Scientist: How does the starting nanobody sit on its target, the Nose resistant-to-fluoxetine protein N-terminal domain-containing protein from Filarioidea?

Target, possibly a single domain: MDYLWPTILNDINLPETVVEMCEITQRLPFTSNCRNGLAKIFCSLATFLDANWKECKLESVDYEQCVNCSRNKTNITRQTSWVVTWLDSLGKMPPAVSEGNYYWLGDYEQCSMLRQTGAFDGRYCRILLEIPDAKTHRHCPQLDTITIHFGLCAPSMCTTEEITQLSESQLTIFD

Starting nanobody: QVQLQESGGGLVQAGGSLRLSCAASGNIDSDYYNGWYRQAPGKEREFVAAIIFRDKTLYADSVKGRFTISRDNAKNTVYLQMNSLKPEDTAVYYCASGFGDYWGQGTQVTVSS

Structure prediction before any mutation:
């Protein structure tokens, strides 16, 4: 677990990062239906986090504004809460990674539930993520490369090529 | 359920301006995402602009700096102000809400050279 985790953790401002992903999805070189599916994920997540981050305040004499804020928060949460299930379905680092457990499969059933309920038209995918060494190895086999099997609940309208391109975003390891 | 009706389209000369409106009926408390899309003949519908939480705005690169999305929650209306129009902006413009769950019928914008 070399330099990848500290860089990711240090650079993540979760609400702002998700807003940036919402914006970036509209600029991907993908079909519009795939882009809309990705935007729905990240823009819904950004909206959910924003609505649950800020509390409605009872300030001064403006009781009606507080009630309207609370009602709006409840409605937004109801419409976007499916993204919690989507997040929960993603591949995650399991125990025993140091022992070679690179199967971060997430939960197929949660992805399937989103489709069944109509909340999100998702398709469970396994993608192969190769984590390259920060240094280039020209003369050796790729024994330093780790392949992670990652579960993703992708928009059903995205092609395999589009999902592969999305997953090829490799971080340049460290400053 | 939300129903959307676009208005404000029409014919305009290049360099001109138009303001599109999207009036929503139904439960406005459930609609925090509003977007504008457009479709030219023979092309896929493409993203133009969106307004999301805290009135943060998003724009396609092709319209950034020329178009402005806004909304008036008291009137249940979303606007797209289109300035410096080009012939390439000719399309049917659709408003959307609820992350694309609800669409209007579209309004034609034609920009003549």
């Amino acid at each position: 677990m070399d330099y990848l985790w500290p860089t990711i953790l240090n650079d993540i401002n979760l609400p702002e990062t998700v807003v940036e992903m919402c914006e970036i999805t509209q600029r991907l070189p993908f079909t519009s239906n795939c882009r809309n599916g990705l935007a729905k994920i990240f823009c819904s997540l950004a909206t959910f986090l924003d609505a649950n981050w800020k509390e409605c305040k009872l300030e001064s004499v403006d009781y009606e504004q507080c009630v309207n804020c609370s009602r709006n928060k409840t409605n937004i949460t109801r419409q976007t809460s499916w993204v919690v299930t989507w997040l929960d379905s993603l591949g995650k680092m399991p125990p025993a990674v140091s022992e070679g457990n690179y199967y971060w499969l997430g939960d197929y059933e949660q992805c399937s539930m989103l489709r069944q309920t109509g909340a999100f038209d998702g398709r469970y995918c396994r993608i192969l993520l190769e984590i390259p060494d920060a240094k280039t190895h020209r003369h050796c086999p790729q024994l330093d490369t780790i392949t992670i099997h990652f579960g993703l609940c992708a928009p059903s309208m995205c092609t395999t090529e589009e999902i592969t391109q999305l997953s090829e975003s490799q971080l340049t390891i460290f400053d | 359920q939300v129903q959307l009706q676009e208005s404000g389209g029409g014919l305009v000369q290049a360099g001109g301006s138009l303001r599109l409106s999207c009036a929503a009926s139904g439960n406005i408390d459930s609609d925090y995402y509003n977007g504008w899309y457009r479709q030219a003949p023979g092309k896929e519908r493409e993203f133009v602009a969106a307004i999301i939480f805290r009135d943060k705005t998003l724009y396609a690169d092709s319209v950034k700096g020329r178009f402005t999305i806004s909304r008036d929650n008291a009137k249940n209306t979303v606007y797209l102000q289109m300035n410096s129009l080009k012939p390439e902006d000719t399309a049917v413009y659709y408003c959307a809400s609820g992350f694309g769950d609800y669409w209007g019928q579209g309004t034609q914008v034609t920009v003549s050279s």

Colleague: All structures and outcomes here are computed predictions, untested by experiment. Numbering is sequential along each chain, with no antibody scheme.

The nanobody lies across a mostly helical surface. In CDR1, Y32 rests against target T47, Q79 and T80. In CDR2, F53 meets target V19, A46, T47 and D50, while R54 and K56 form salt bridges with target D50 and E23. In CDR3, F99 touches target K40 and C43, and D101 pairs with that lysine.

Scientist: What does D29→S do? The aspartate only grazes target N75.

Colleague: It is predicted to be neutral, so the baseline, our best design so far, stays. Serine just brushes target N72, suggesting that neither side chain contributes much in this pose.

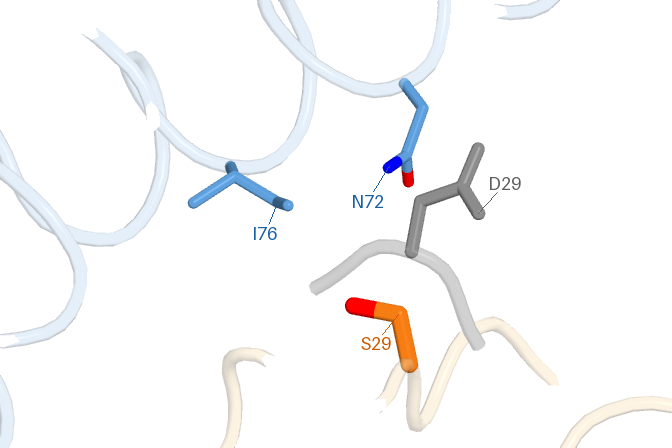
D29→S near target N72 and I76, with the old binder overlaid on the new pose, the old side chain gray, the new orange and target residues blue. These views use one predicted model apiece and draw its polar contacts as dashes; the description keeps to bonds found in a majority of the models.

Scientist: And G100→F, where the CDR3 glycine makes no lasting contact?

Colleague: This is predicted to be highly beneficial and becomes the baseline. The ring lies against target N36, A39 and K40, probably covering helix surface that glycine leaves bare. Binder Y32 and Y33 gain hydrogen bonds to target N72 and Q26, though binder K56 loses its salt bridge.

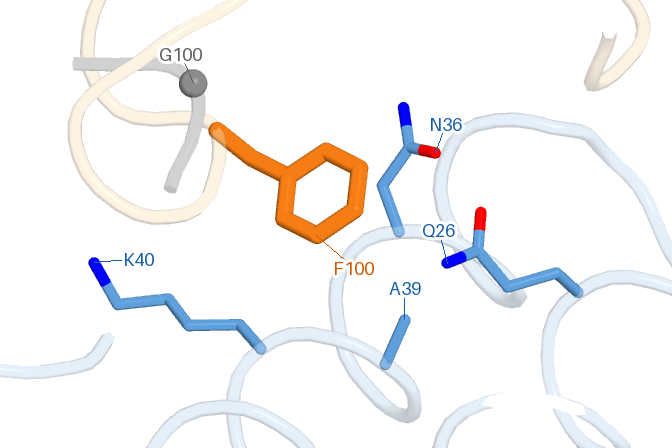
G100→F beside target Q26, N36, A39 and K40.

Scientist: What about K56→R/L58→F/F100→G? In CDR2, K56 touches target V19 and L58 touches target E23, while F100 has the contacts you just described.

Colleague: The combination is predicted to be harmful. Arginine pairs with target E16, and binder F58 meets target V19, C22 and E23. Losing the ring at 100 probably outweighs those gains.

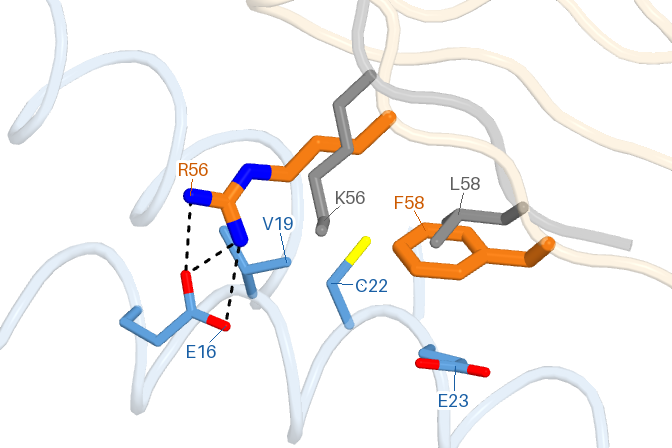
L58→F and K56→R with target E16, V19, C22 and E23.

Scientist: How does D29→H/Y33→R/I52→T fare? In the baseline, D29 pairs with target R78, Y33 contacts target Q26 and C43, and I52 touches target V19.

Colleague: It is predicted to be severely deleterious, with no reliable placement on the target. Losing a charge pair or nonpolar contacts could be responsible, but the replacements cannot be separated.

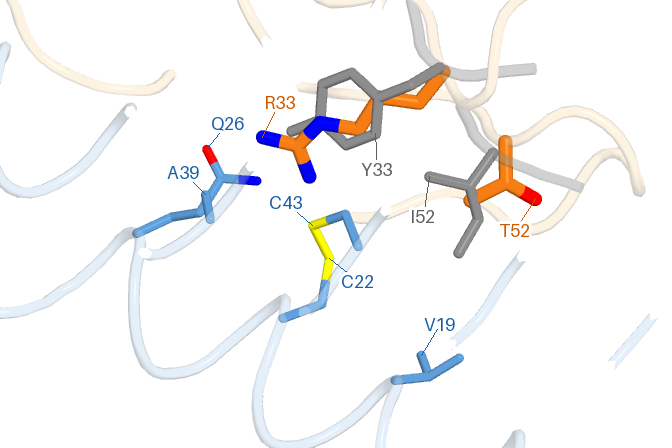
Y33→R and I52→T overlaid on the earlier pose, near target V19, Q26 and C43.

Scientist: And F99→H alone? That phenylalanine now sits against target C43, S44, T47 and T80.

Colleague: Histidine is predicted to be very harmful, leaving the pose uncertain. Its smaller, more polar ring may suit the cysteine sulfur and threonine methyl groups poorly.

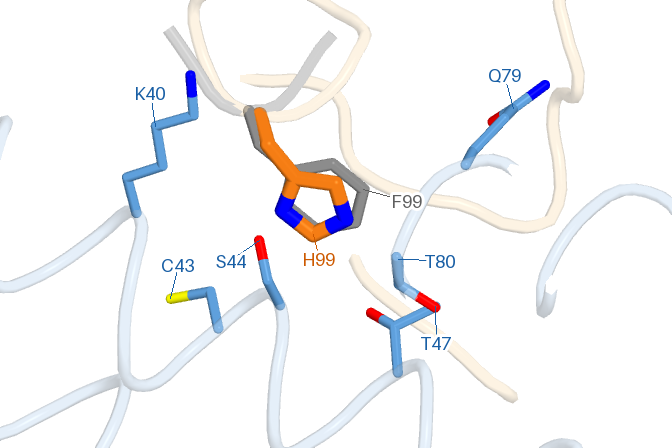
F99→H among target C43, S44, T47 and T80.

Scientist: What happens with F53→Y/K56→R/F100→G? F53 has its starting contacts, K56 touches target V19, and F100 covers target N36, A39 and K40.

Colleague: This variant is predicted to be strongly deleterious. Tyrosine keeps the same neighbours and arginine pairs with target E16, but glycine holds no steady contact, and binder Y32 loses target N72. The missing ring is again a likely cause.

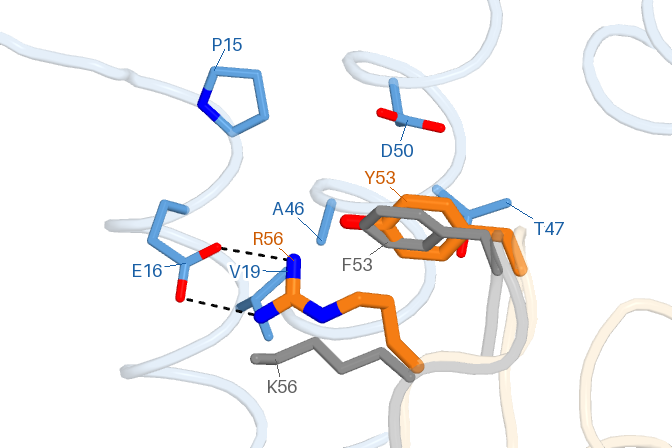
F53→Y and K56→R near target E16, V19, A46, T47 and D50.

Scientist: What of Y32→F/K56→W/F99→Q? Y32 hydrogen-bonds to target N72 and lies along that helix, K56 meets target V19, and F99 occupies the patch around target C43.

Colleague: Together they are predicted to be very harmful, and no dependable pose emerges. Removing the tyrosine hydroxyl, adding bulk at 56 or making 99 polar could each contribute.

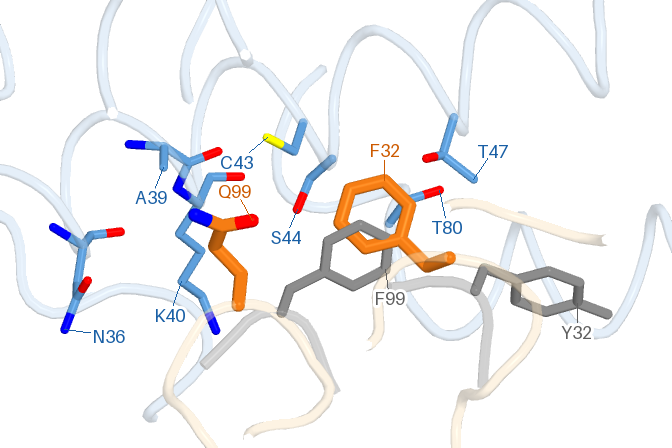
F99→Q and Y32→F overlaid on the earlier pose, with target C43, S44, T47 and T80.

Scientist: And I52→L/F53→Y/K56→R? All three CDR2 residues touch target V19, and F53 also meets target A46, T47 and D50.

Colleague: The set is predicted to be helpful and joins F100 in the baseline. Leucine stays on target V19, tyrosine now meets target D50, A51, N72 and I76, and arginine pairs with target E16. Binder R54 gains a salt bridge to target E59 and a hydrogen bond to the target D50 backbone, while binder Y32 bonds to target N75. Better pairing with this acidic region may explain the gain, though no single replacement can be credited.

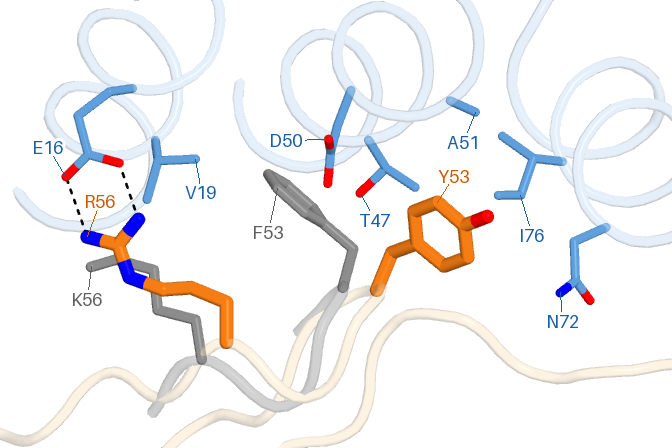
F53→Y and K56→R with target E16, D50, A51, N72 and I76.

Scientist: How about L52→F/F100→W/D101→E? L52 touches target V19, F100 lies over target N36, A39 and K40, and D101 pairs with that lysine.

Colleague: That is predicted to be highly deleterious, with no trustworthy pose. All three side chains grow, so crowding is plausible.

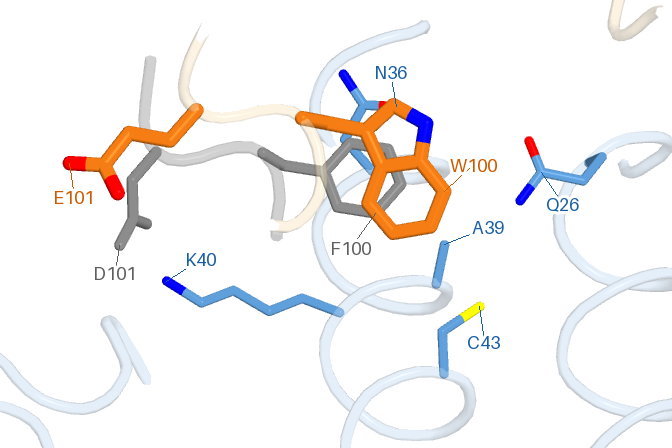
F100→W and D101→E beside target N36, A39 and K40.

Scientist: And Y53→V/F99→N/F100→G? Those rings sit around target D50, C43 and A39, respectively.

Colleague: The variant is predicted to be severely harmful. Its placement is unresolved, probably because so much packing surface disappears at once.

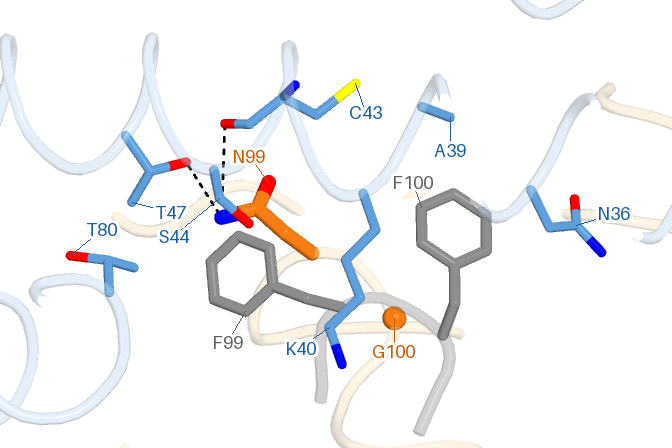
F99→N and F100→G near target N36, A39, C43 and T47.

Scientist: What about Y32→K/Y59→E/F100→W? Y32 bonds to target N72 and N75, Y59 in CDR2 skims target E23, and F100 covers the area around target A39.

Colleague: These are predicted to be strongly deleterious, without a settled pose. The new charges may fit poorly. Tryptophan at 100 is also suspect, but its effect is not isolated.

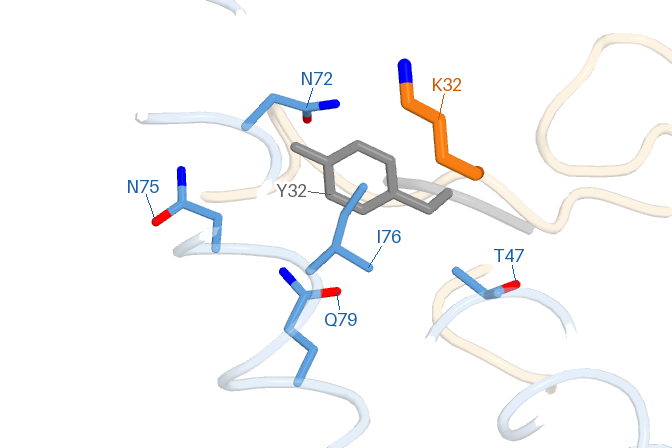
Y32→K beside target N72, N75, I76 and Q79.

Scientist: What does F99→S do, where the ring touches target C43, S44, T47 and T80?

Colleague: Serine is predicted to be very harmful. No reliable pose results, and it is probably too small and polar to fill that space.

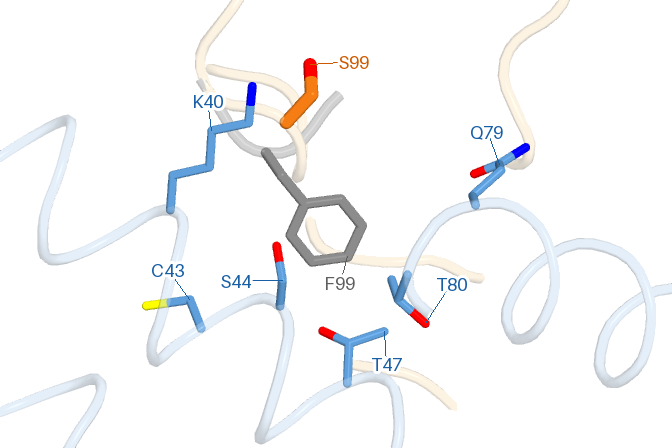
F99→S among target C43, S44, T47 and T80.

Scientist: And F99→N, against the same patch?

Colleague: Asparagine too is predicted to be highly deleterious, with the pose in doubt. A short amide presumably cannot replace a broad nonpolar face.

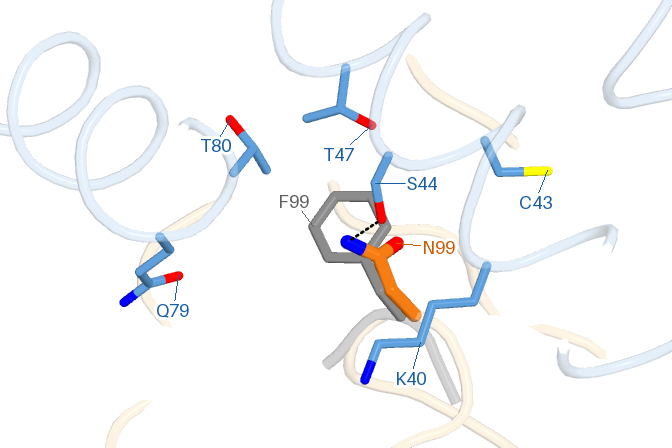
F99→N with target C43, S44, T47 and T80.

Scientist: How does Y53→M/F99→V/F100→N fare, replacing the rings near target D50, C43 and A39?

Colleague: It is predicted to be severely harmful, and the nanobody shifts. Methionine touches target A46 and D50, valine meets target K40, C43 and S44, and asparagine only grazes target N36. Binder CDR1 loses bonds to target R78, Q79 and N72, suggesting that the smaller side chains cannot hold the original seating.

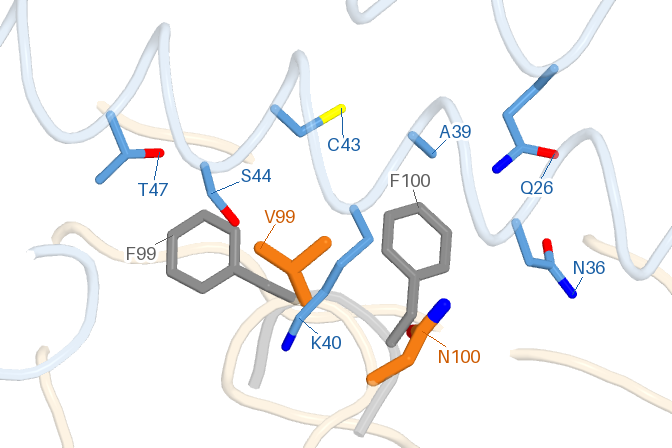
F99→V and F100→N near target N36, K40, C43 and S44.

Scientist: What about F99→Q alone, at the patch spanning target C43 and T80?

Colleague: Glutamine is predicted to be strongly deleterious. It touches target K40 and hydrogen-bonds to target W82 and the Q79 backbone, but binder S30 and Y32 lose bonds to target Q79 and N72. The new polar contacts apparently cannot make up for the ring.

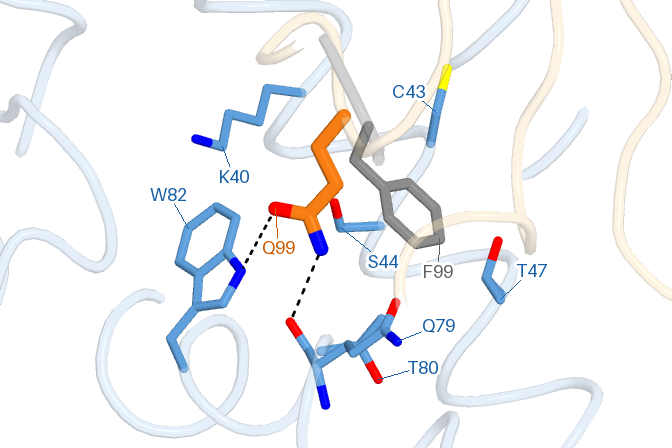
F99→Q with target K40, Q79 and W82.

Scientist: And F99→L, at that same site?

Colleague: It is predicted to be very harmful as well. Leucine keeps target C43 and S44 but misses T47 and T80, and the same CDR1 bonds disappear. Hydrophobicity alone seems insufficient without the ring's reach and flat shape.

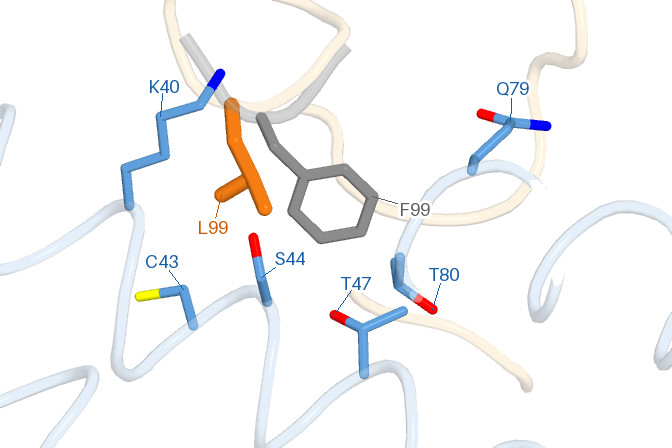
F99→L among target C43, S44, T47 and T80.

Scientist: What happens with S30→T/Y53→R/R56→Y? The S30 backbone bonds to target Q79, Y53 sits between target D50 and I76, and R56 pairs with target E16.

Colleague: The trio is predicted to be highly deleterious, with no dependable placement. Exchanging the ring and the positive charge may spoil both packing and pairing, though threonine could contribute.

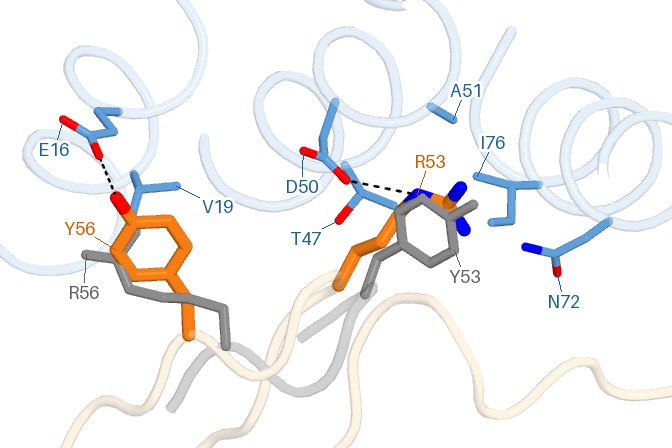
Y53→R and R56→Y near target E16, D50, N72 and I76.

Scientist: Which design comes out best?

Colleague: The one carrying I52→L/F53→Y/K56→R/G100→F, which is predicted to be far better than the start and has a confidently modelled interface.

Its sequence: QVQLQESGGGLVQAGGSLRLSCAASGNIDSDYYNGWYRQAPGKEREFVAAILYRDRTLYADSVKGRFTISRDNAKNTVYLQMNSLKPEDTAVYYCASGFFDYWGQGTQVTVSS

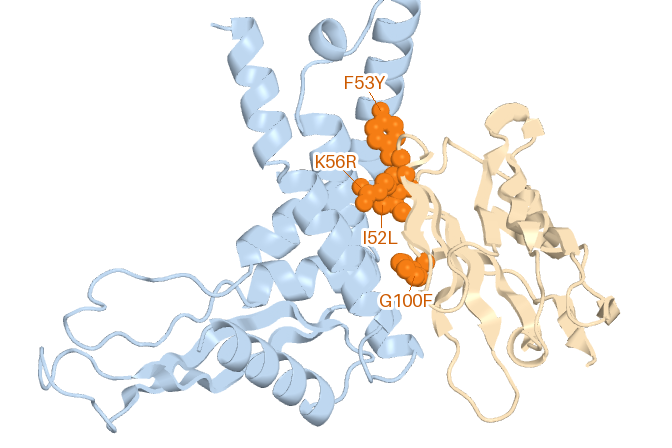
The final complex, with the target pale blue, the binder pale orange and side chains that differ from the start as orange spheres.

Scientist: So what does this target want from a binder?

Colleague: The predictions favor two phenylalanines in CDR3: F99 against target C43, S44, T47 and T80, and F100 against target N36, A39 and K40. Single replacements support both.

In CDR2 they favor, as a group, nonpolar L52 on target V19, aromatic Y53 between helices, and positive R56 facing target E16. The modelled interface also uses hydrogen bonds from binder Y32 and Y33, and salt bridges from binder D29, R54 and D101, whose individual value is less certain.

They argue against glycine at 100 and smaller or more polar residues at 99, even ones that add hydrogen bonds. Tryptophan at 100 and positive charges at 32, 33 or 53 also look risky, though that evidence comes only from combined replacements.